# Designing a minibinder against an adenine methyltransferase

Target, an adenine methyltransferase: MELSSRLDMDFQDYKIANTTSDDYYTPPFIFEALGLTFDLDVCAPVGGVPWLPAKRSLSMIDNGLITEWQGLIWMNPPYSNPLPWVRKFVKHNNGVAFVPTSSGKWMLELWQSKCLWLAAPPVRFYTADLVPAKGMMPLRCWLVGAGKVGIQALKQSNLGKVR

Starting binder: QDDDNEAEFARAWQRLSDAVFGALDEAAGDKEERDELMDVFWDAMDFFFEHPEDGELLAERVEEYAEEFEEIRRRNQ

Modelled complex:
Amino acid sequence: MELSSRLDMDFQDYKIANTTSDDYYTPPFIFEALGLTFDLDVCAPVGGVPWLPAKRSLSMIDNGLITEWQGLIWMNPPYSNPLPWVRKFVKHNNGVAFVPTSSGKWMLELWQSKCLWLAAPPVRFYTADLVPAKGMMPLRCWLVGAGKVGIQALKQSNLGKVR
Amino acid sequence: QDDDNEAEFARAWQRLSDAVFGALDEAAGDKEERDELMDVFWDAMDFFFEHPEDGELLAERVEEYAEEFEEIRRRNQ
């Protein structure tokens, strides 16, 4: 099976379900490994993610691109259009992002910034029903640390090698 | 022209991603092997993102990276 064909099929499923902010939640072990409490989850589902350690969250209703970010942020952006989120993340420079492997130009911009990168282990996202999805996330994902706190959290996480 | 370059980049990128993540999955819990694979992949990502419009170069170099992933697998057995 060509990977392109697999990605198209699996990505369409995630795309229909509004990938990551309302329908797919980062699994708890990621946050347990990071050991952080975030000040703000900038792209959360309505009501937030129950296990995500953030003091506040912005949902689609709040529009995290327009709302000011303050403090240490967590960003799991919409994967359909990540570029404006990536630019704001880099400018804010204080947080951790969770993004897919991509050949898109947004990944180039993020790669060229002063962030630390960690290839996350394979994950099974949780659904809005708060249970693990039936399948693994078909795209390999990255944790990206910006600023002193985000960078150090990746370094101490033991999730993988950092760069 | 630009569409052709984007398609070539995407194919080479996919080939690279398949090779490294396949190797990482086979390395399983061997942290040292996984770290070696990731060092090569980091260099490959730098190369790809420094030459985004040169699909022929990327296609040639990706096969060299894939061979290096296999060599790492072989010597860590």

Nothing here is measured by experiment; all structures and effects on binding are computational predictions.

1. The first candidate combines D18T and D25E in the binder's first helix with D39G in its second. The likely effect of these changes is that binding gets much weaker than in the starting design, our reference. In the reference, D18 rests against target L3, while D25 and D39 form salt bridges with target R140 and K161. Glutamate keeps the charge at 25, but glycine removes it at 39 and also tends to destabilize a helix. The candidate cannot be placed reliably on the target, and the three effects cannot be separated.

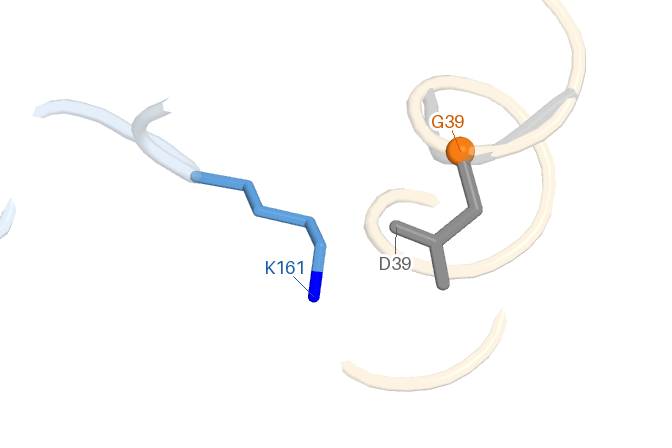
D39G near target K161, overlaid on the reference pose, with the old side chain in gray, the new in orange and target residues in blue. Each close-up shows one of several predicted models, with close polar atoms joined by dashes; only those that persist from model to model count as bonds in the text.

2. Here is what D39S alone does to the binder in the prediction: it lowers affinity sharply, leaving no dependable bound structure. D39 lies against K161, in a target loop, and pairs with its positive charge. Serine is shorter and neutral, so the inference is that this acid helps hold the second helix on the target. The reference stays.

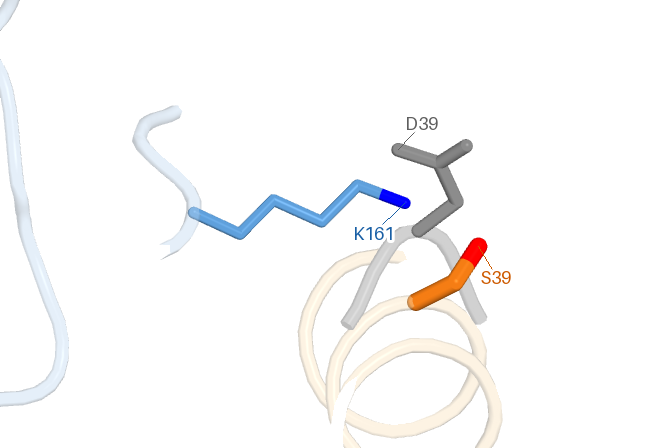
D39S in close-up with target K161.

3. In the presence of A10G, in the first helix, predicted binding to the target appears diminished. Both alanine and glycine only graze target S103, but elsewhere binder F9 loses its contact with S103 and binder F49 loses target M107. Glycine may loosen the helix and so disturb other side chains. The change is dropped.

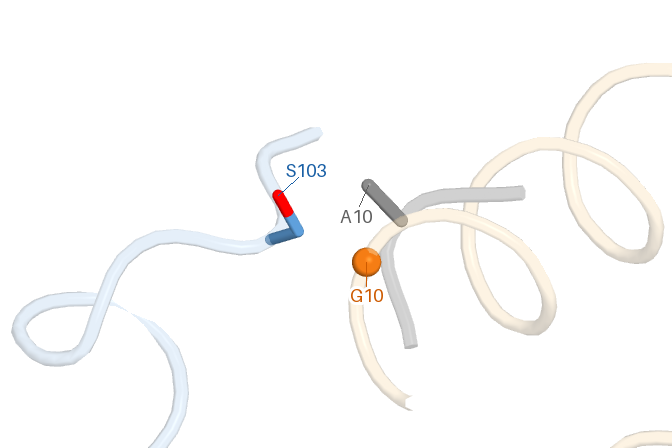
A10G beside target S103.

4. This candidate carries F21I in the first helix and D39E and F49H in the second. Their likely effect is that binding gets much weaker. In the reference, binder F21 leans on target R140, D39 pairs with K161, and F49 covers a hydrophobic patch of M107, L108 and W111 on a target helix. Isoleucine removes a flat ring, glutamate moves a charge outward, and histidine brings polarity to the patch. Any of these could explain why no trustworthy complex emerges, and none is kept.

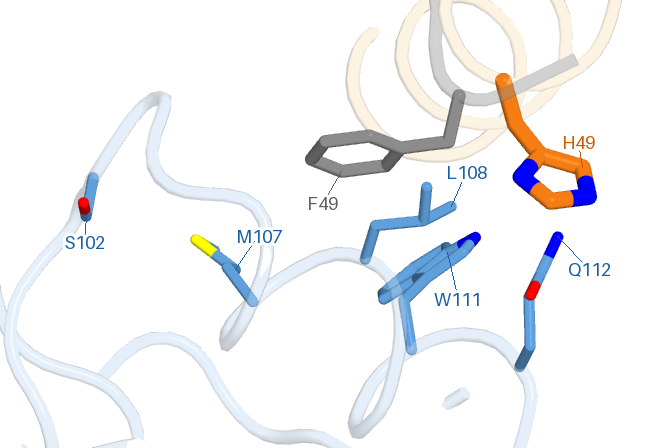
F49H overlaid on the reference pose, with target S102, M107, L108, W111 and Q112.

5. Here is what D39A, F41Y and D46P, all in the second helix, do in the model: they lower affinity greatly, and the binder's position becomes uncertain. Alanine cannot form the salt bridge to target K161. Tyrosine adds a hydroxyl where F41 meets target W142. Proline tends to break helices, and it replaces an aspartate that hydrogen-bonds to target W111 and pairs with R163. Candidate 2 suggests that losing D39 could be enough, so we learn little about the other two changes.

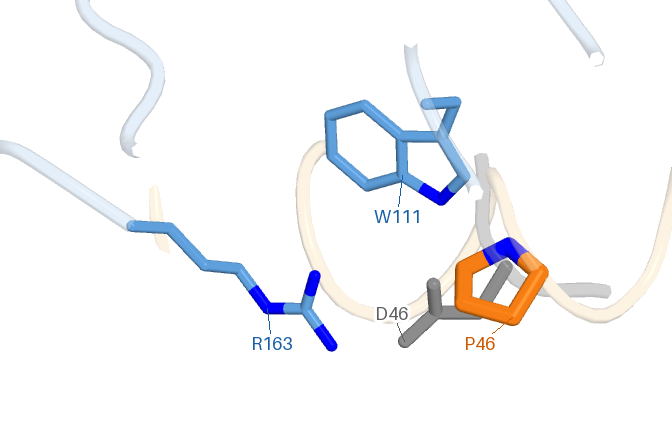
D46P overlaid on the reference pose, near target W111 and R163.

6. With F9E in the first helix and F41Y and F49M in the second, predicted binding appears greatly diminished. The three binder phenylalanines touch, respectively, target S103, W142, and the patch of M107, L108 and W111. Replacing them with an acid, a more polar ring and a flexible chain plausibly erodes the packing, but there is no reliable bound structure to show which matters most. The starting design remains the reference.

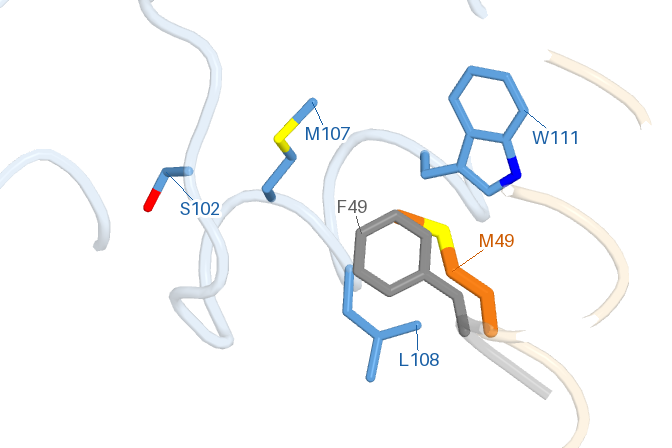
F49M overlaid on the reference pose, with target S102, M107, L108 and W111.

7. The likely effect of Q14W, in the first helix, is that binding gets much stronger. The glutamine only brushes target L3, S4 and L7. Tryptophan lies against the target loop of T101, S102 and S103 and also reaches L139. Its broad ring probably fills space that glutamine leaves open, right beside binder W13. Elsewhere, binder F21 gains a contact with target W142, while M38 loses one with A119. This candidate becomes the reference.

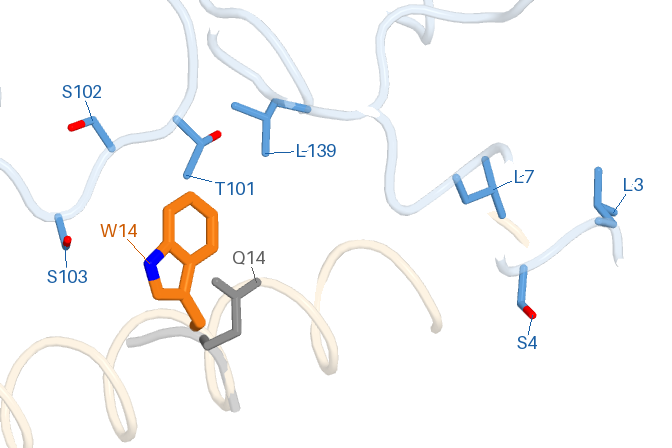
Q14W among target L3, S4, L7, T101, S102, S103 and L139.

8. Here is what W14E does to the new reference: it lowers predicted affinity a great deal. Glutamate keeps no lasting contact with the target, giving up T101, S102, S103 and L139. Since glutamine also does little here, the site seems to reward a broad, largely nonpolar surface over a flexible polar chain, even though its threonine and serines are polar. W14 is retained.

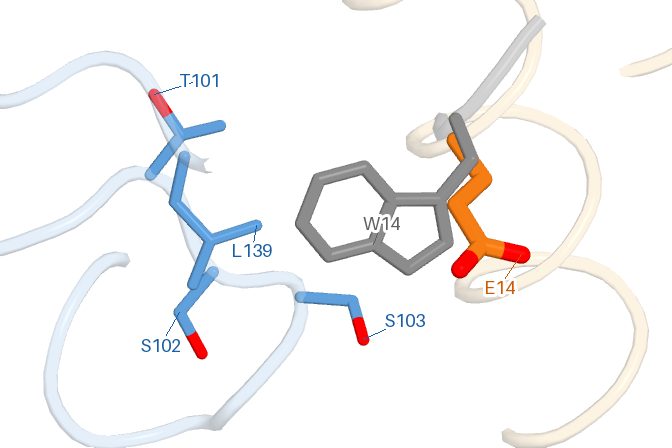
W14E with target T101, S102, S103 and L139.

9. In the presence of F49M, this time on its own, modelled binding appears diminished. Methionine still touches target L108 and W111 but no longer M107. Binder F9 picks up L108, yet M45 loses target W142 and D46 loses its hydrogen bond to W111. Hydrophobic character alone seems insufficient: a rigid ring may cover this patch better and keep the second helix seated. F49 stays.

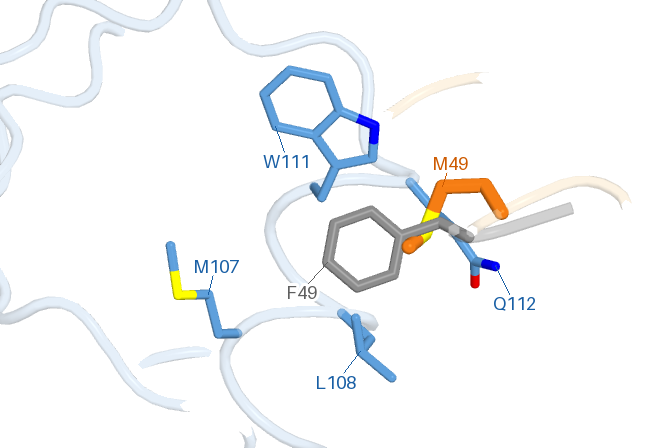
F49M against target M107, L108, W111 and Q112.

10. The likely effect of D35E, early in the second helix, is that binding gets weaker. Both acids lie against target K161, and the charge is unchanged, so the contacts do not explain the result. Even a conservative change can carry a cost, and this one is not carried forward.

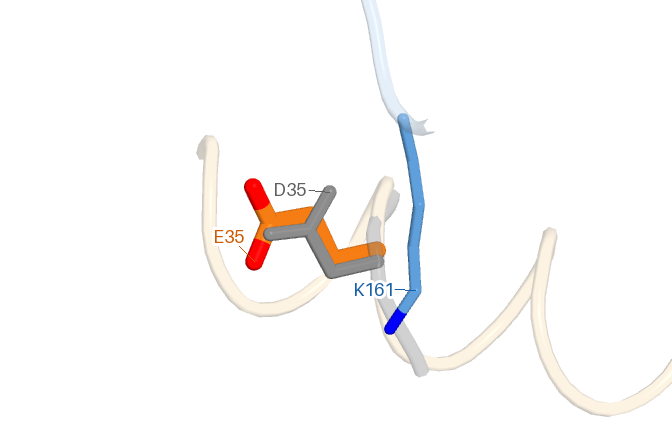
D35E next to target K161.

11. Here is what M45K, in the second helix, is computed to do: it lowers affinity steeply, and no credible bound arrangement is found. Binder M45 nestles against target W111 and W142. Lysine is similarly long and flexible, but ends in a charge that is costly to bury. We infer that this spot between aromatic rings needs a nonpolar side chain, and the methionine stays.

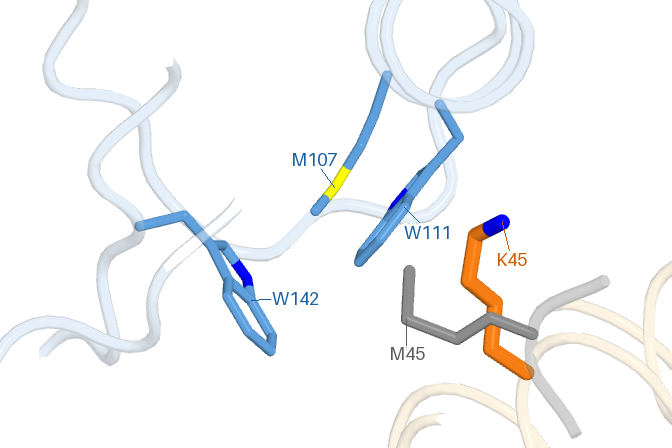
M45K with target M107, W111 and W142.

12. In the presence of W13N, in the first helix, predicted binding appears severely diminished. Binder W13 spreads across target T101, S102, S103 and M107, and hydrogen-bonds to the backbone of S102. Asparagine can form hydrogen bonds too, but is far too small to cover the same surface. The model no longer settles on a position for the binder, which suggests that W13 is an anchor. The reference is unchanged.

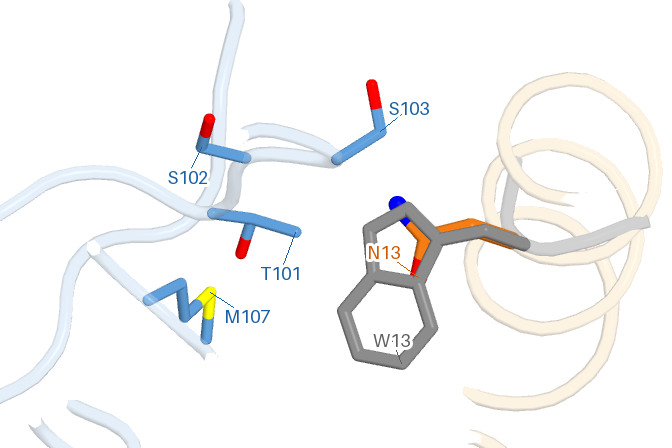
W13N overlaid on the reference pose, with target T101, S102, S103 and M107.

13. Next come A10L and F21W in the first helix, with M38E in the second. Their likely effect is that binding gets much weaker. In the reference, A10 just skims target S103, F21 lies on R140 and W142, and M38 also lies on W142. The two larger side chains may crowd the interface, and glutamate puts a charge against an aromatic face. Without a reliable complex or separate trials, these remain possibilities. All three changes are dropped.

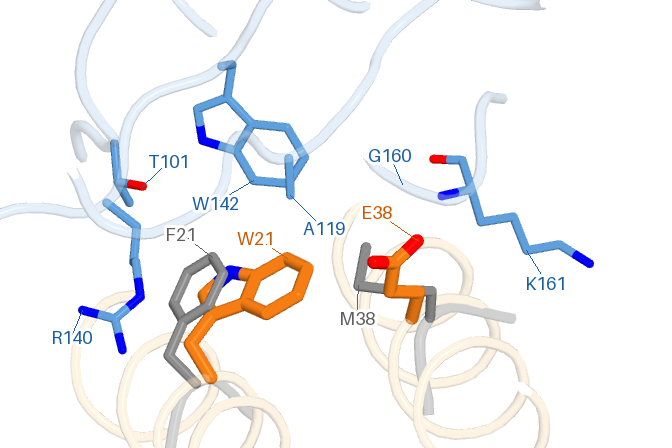
F21W and M38E overlaid on the reference pose, with target T101, A119, R140, W142, G160 and K161.

14. Here is what W42F, in the second helix, does in the prediction: it raises affinity. The tryptophan touches target W111, W117, W142, V162 and R163. Phenylalanine gives up W117, keeps the others and adds K161, while binder F21 gains target A119. The smaller ring may let the binder settle more comfortably while keeping aromatic packing, so the largest side chain is not always the best fit. This becomes the reference.

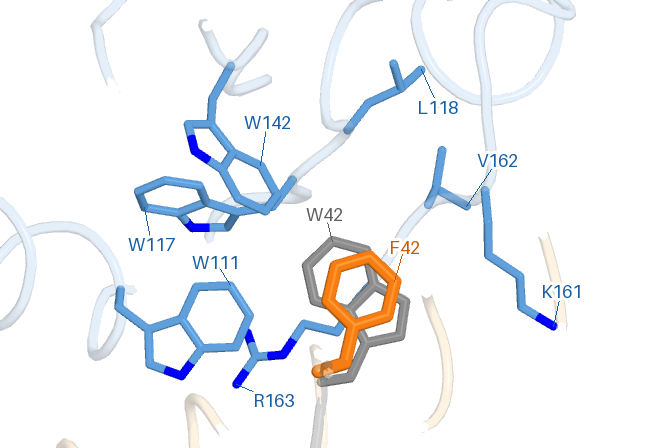
W42F among target W111, W117, L118, W142, K161, V162 and R163.

15. With F41M and D46E in the second helix and E70Q in the third, predicted binding appears enhanced. M41 keeps the contact with target W142. E46 only grazes target W111, giving up the aspartate's hydrogen bond there and its salt bridge to R163. However, binder D39 and D43 now pair with R163, and F42 reaches target W117. Position 70 has no persistent target contact before or after. The rearrangement around R163 may more than repay the losses, but no single change can be credited. All three pass into the reference.

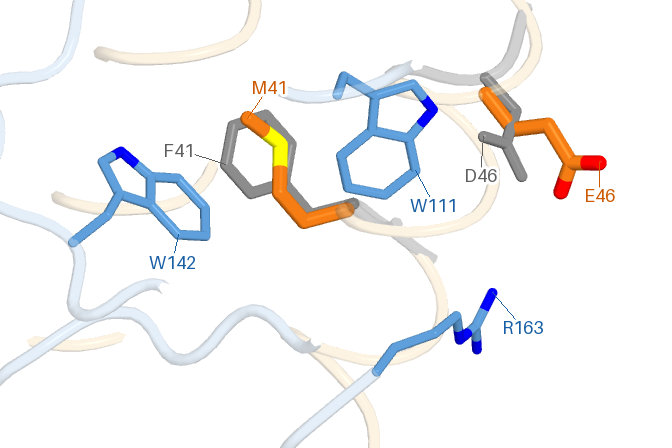
D46E and F41M with target W111, W142 and R163.

16. The likely effect of F49Y is that binding gets neither clearly stronger nor weaker. Tyrosine covers target M107, L108 and W111 just as phenylalanine does. Elsewhere, binder W14 gains a hydrogen bond to target S103, and M45 loses contact with W117. Set beside F49M, this suggests that the ring is what matters and the hydroxyl is merely tolerated. The reference keeps F49.

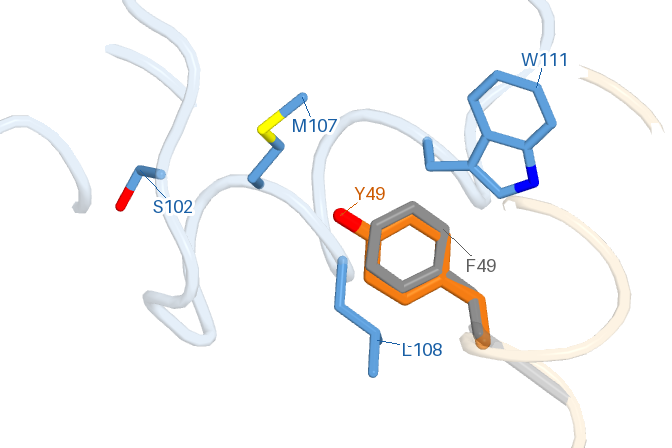
F49Y with target S102, M107, L108 and W111.

The best design overall is candidate 15, which carries Q14W, F41M, W42F, D46E and E70Q. Its interface is modelled with confidence, and it is predicted to bind much more strongly than the starting design.

Final binder: QDDDNEAEFARAWWRLSDAVFGALDEAAGDKEERDELMDVMFDAMEFFFEHPEDGELLAERVEEYAEEFQEIRRRNQ

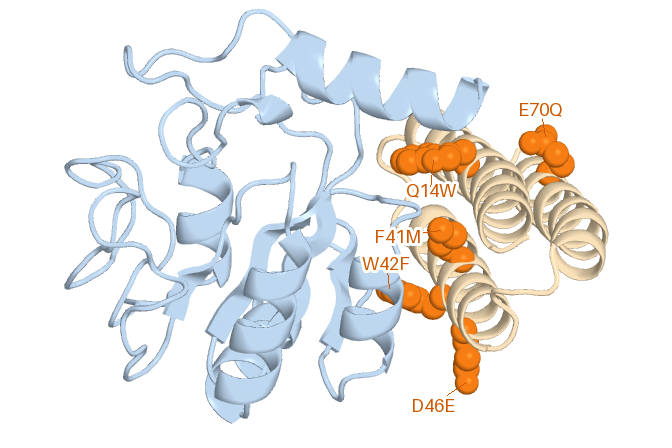
The whole final complex, with the target in pale blue, the binder in pale orange and the side chains that differ from the start as orange spheres.

What does this target want from a binder? On the first helix, the predictions favor tryptophans at 13 and 14 to cover the target loop from T101 to S103. On the second, they favor nonpolar side chains over the target's tryptophans and neighboring helix: phenylalanine rather than tryptophan at 42, methionine at 45, and phenylalanine or tyrosine at 49. Binder F21, M38 and M41 complete the cover of target W142, though none is tested alone.

Around this core, the predictions favor acids facing the target's basic residues. The clearest case is binder D39, which pairs with K161 and R163, with aspartate also preferred to glutamate at 35. In the final model, binder E6, D18, D25 and D43 pair with target K105, R6, R140 and R163, respectively, although their separate contributions are unknown. The predictions argue against removing the acid at 39, putting polar or charged side chains at 13, 14 or 45, trading the ring at 49 for methionine, and placing glycine at 10 in the first helix.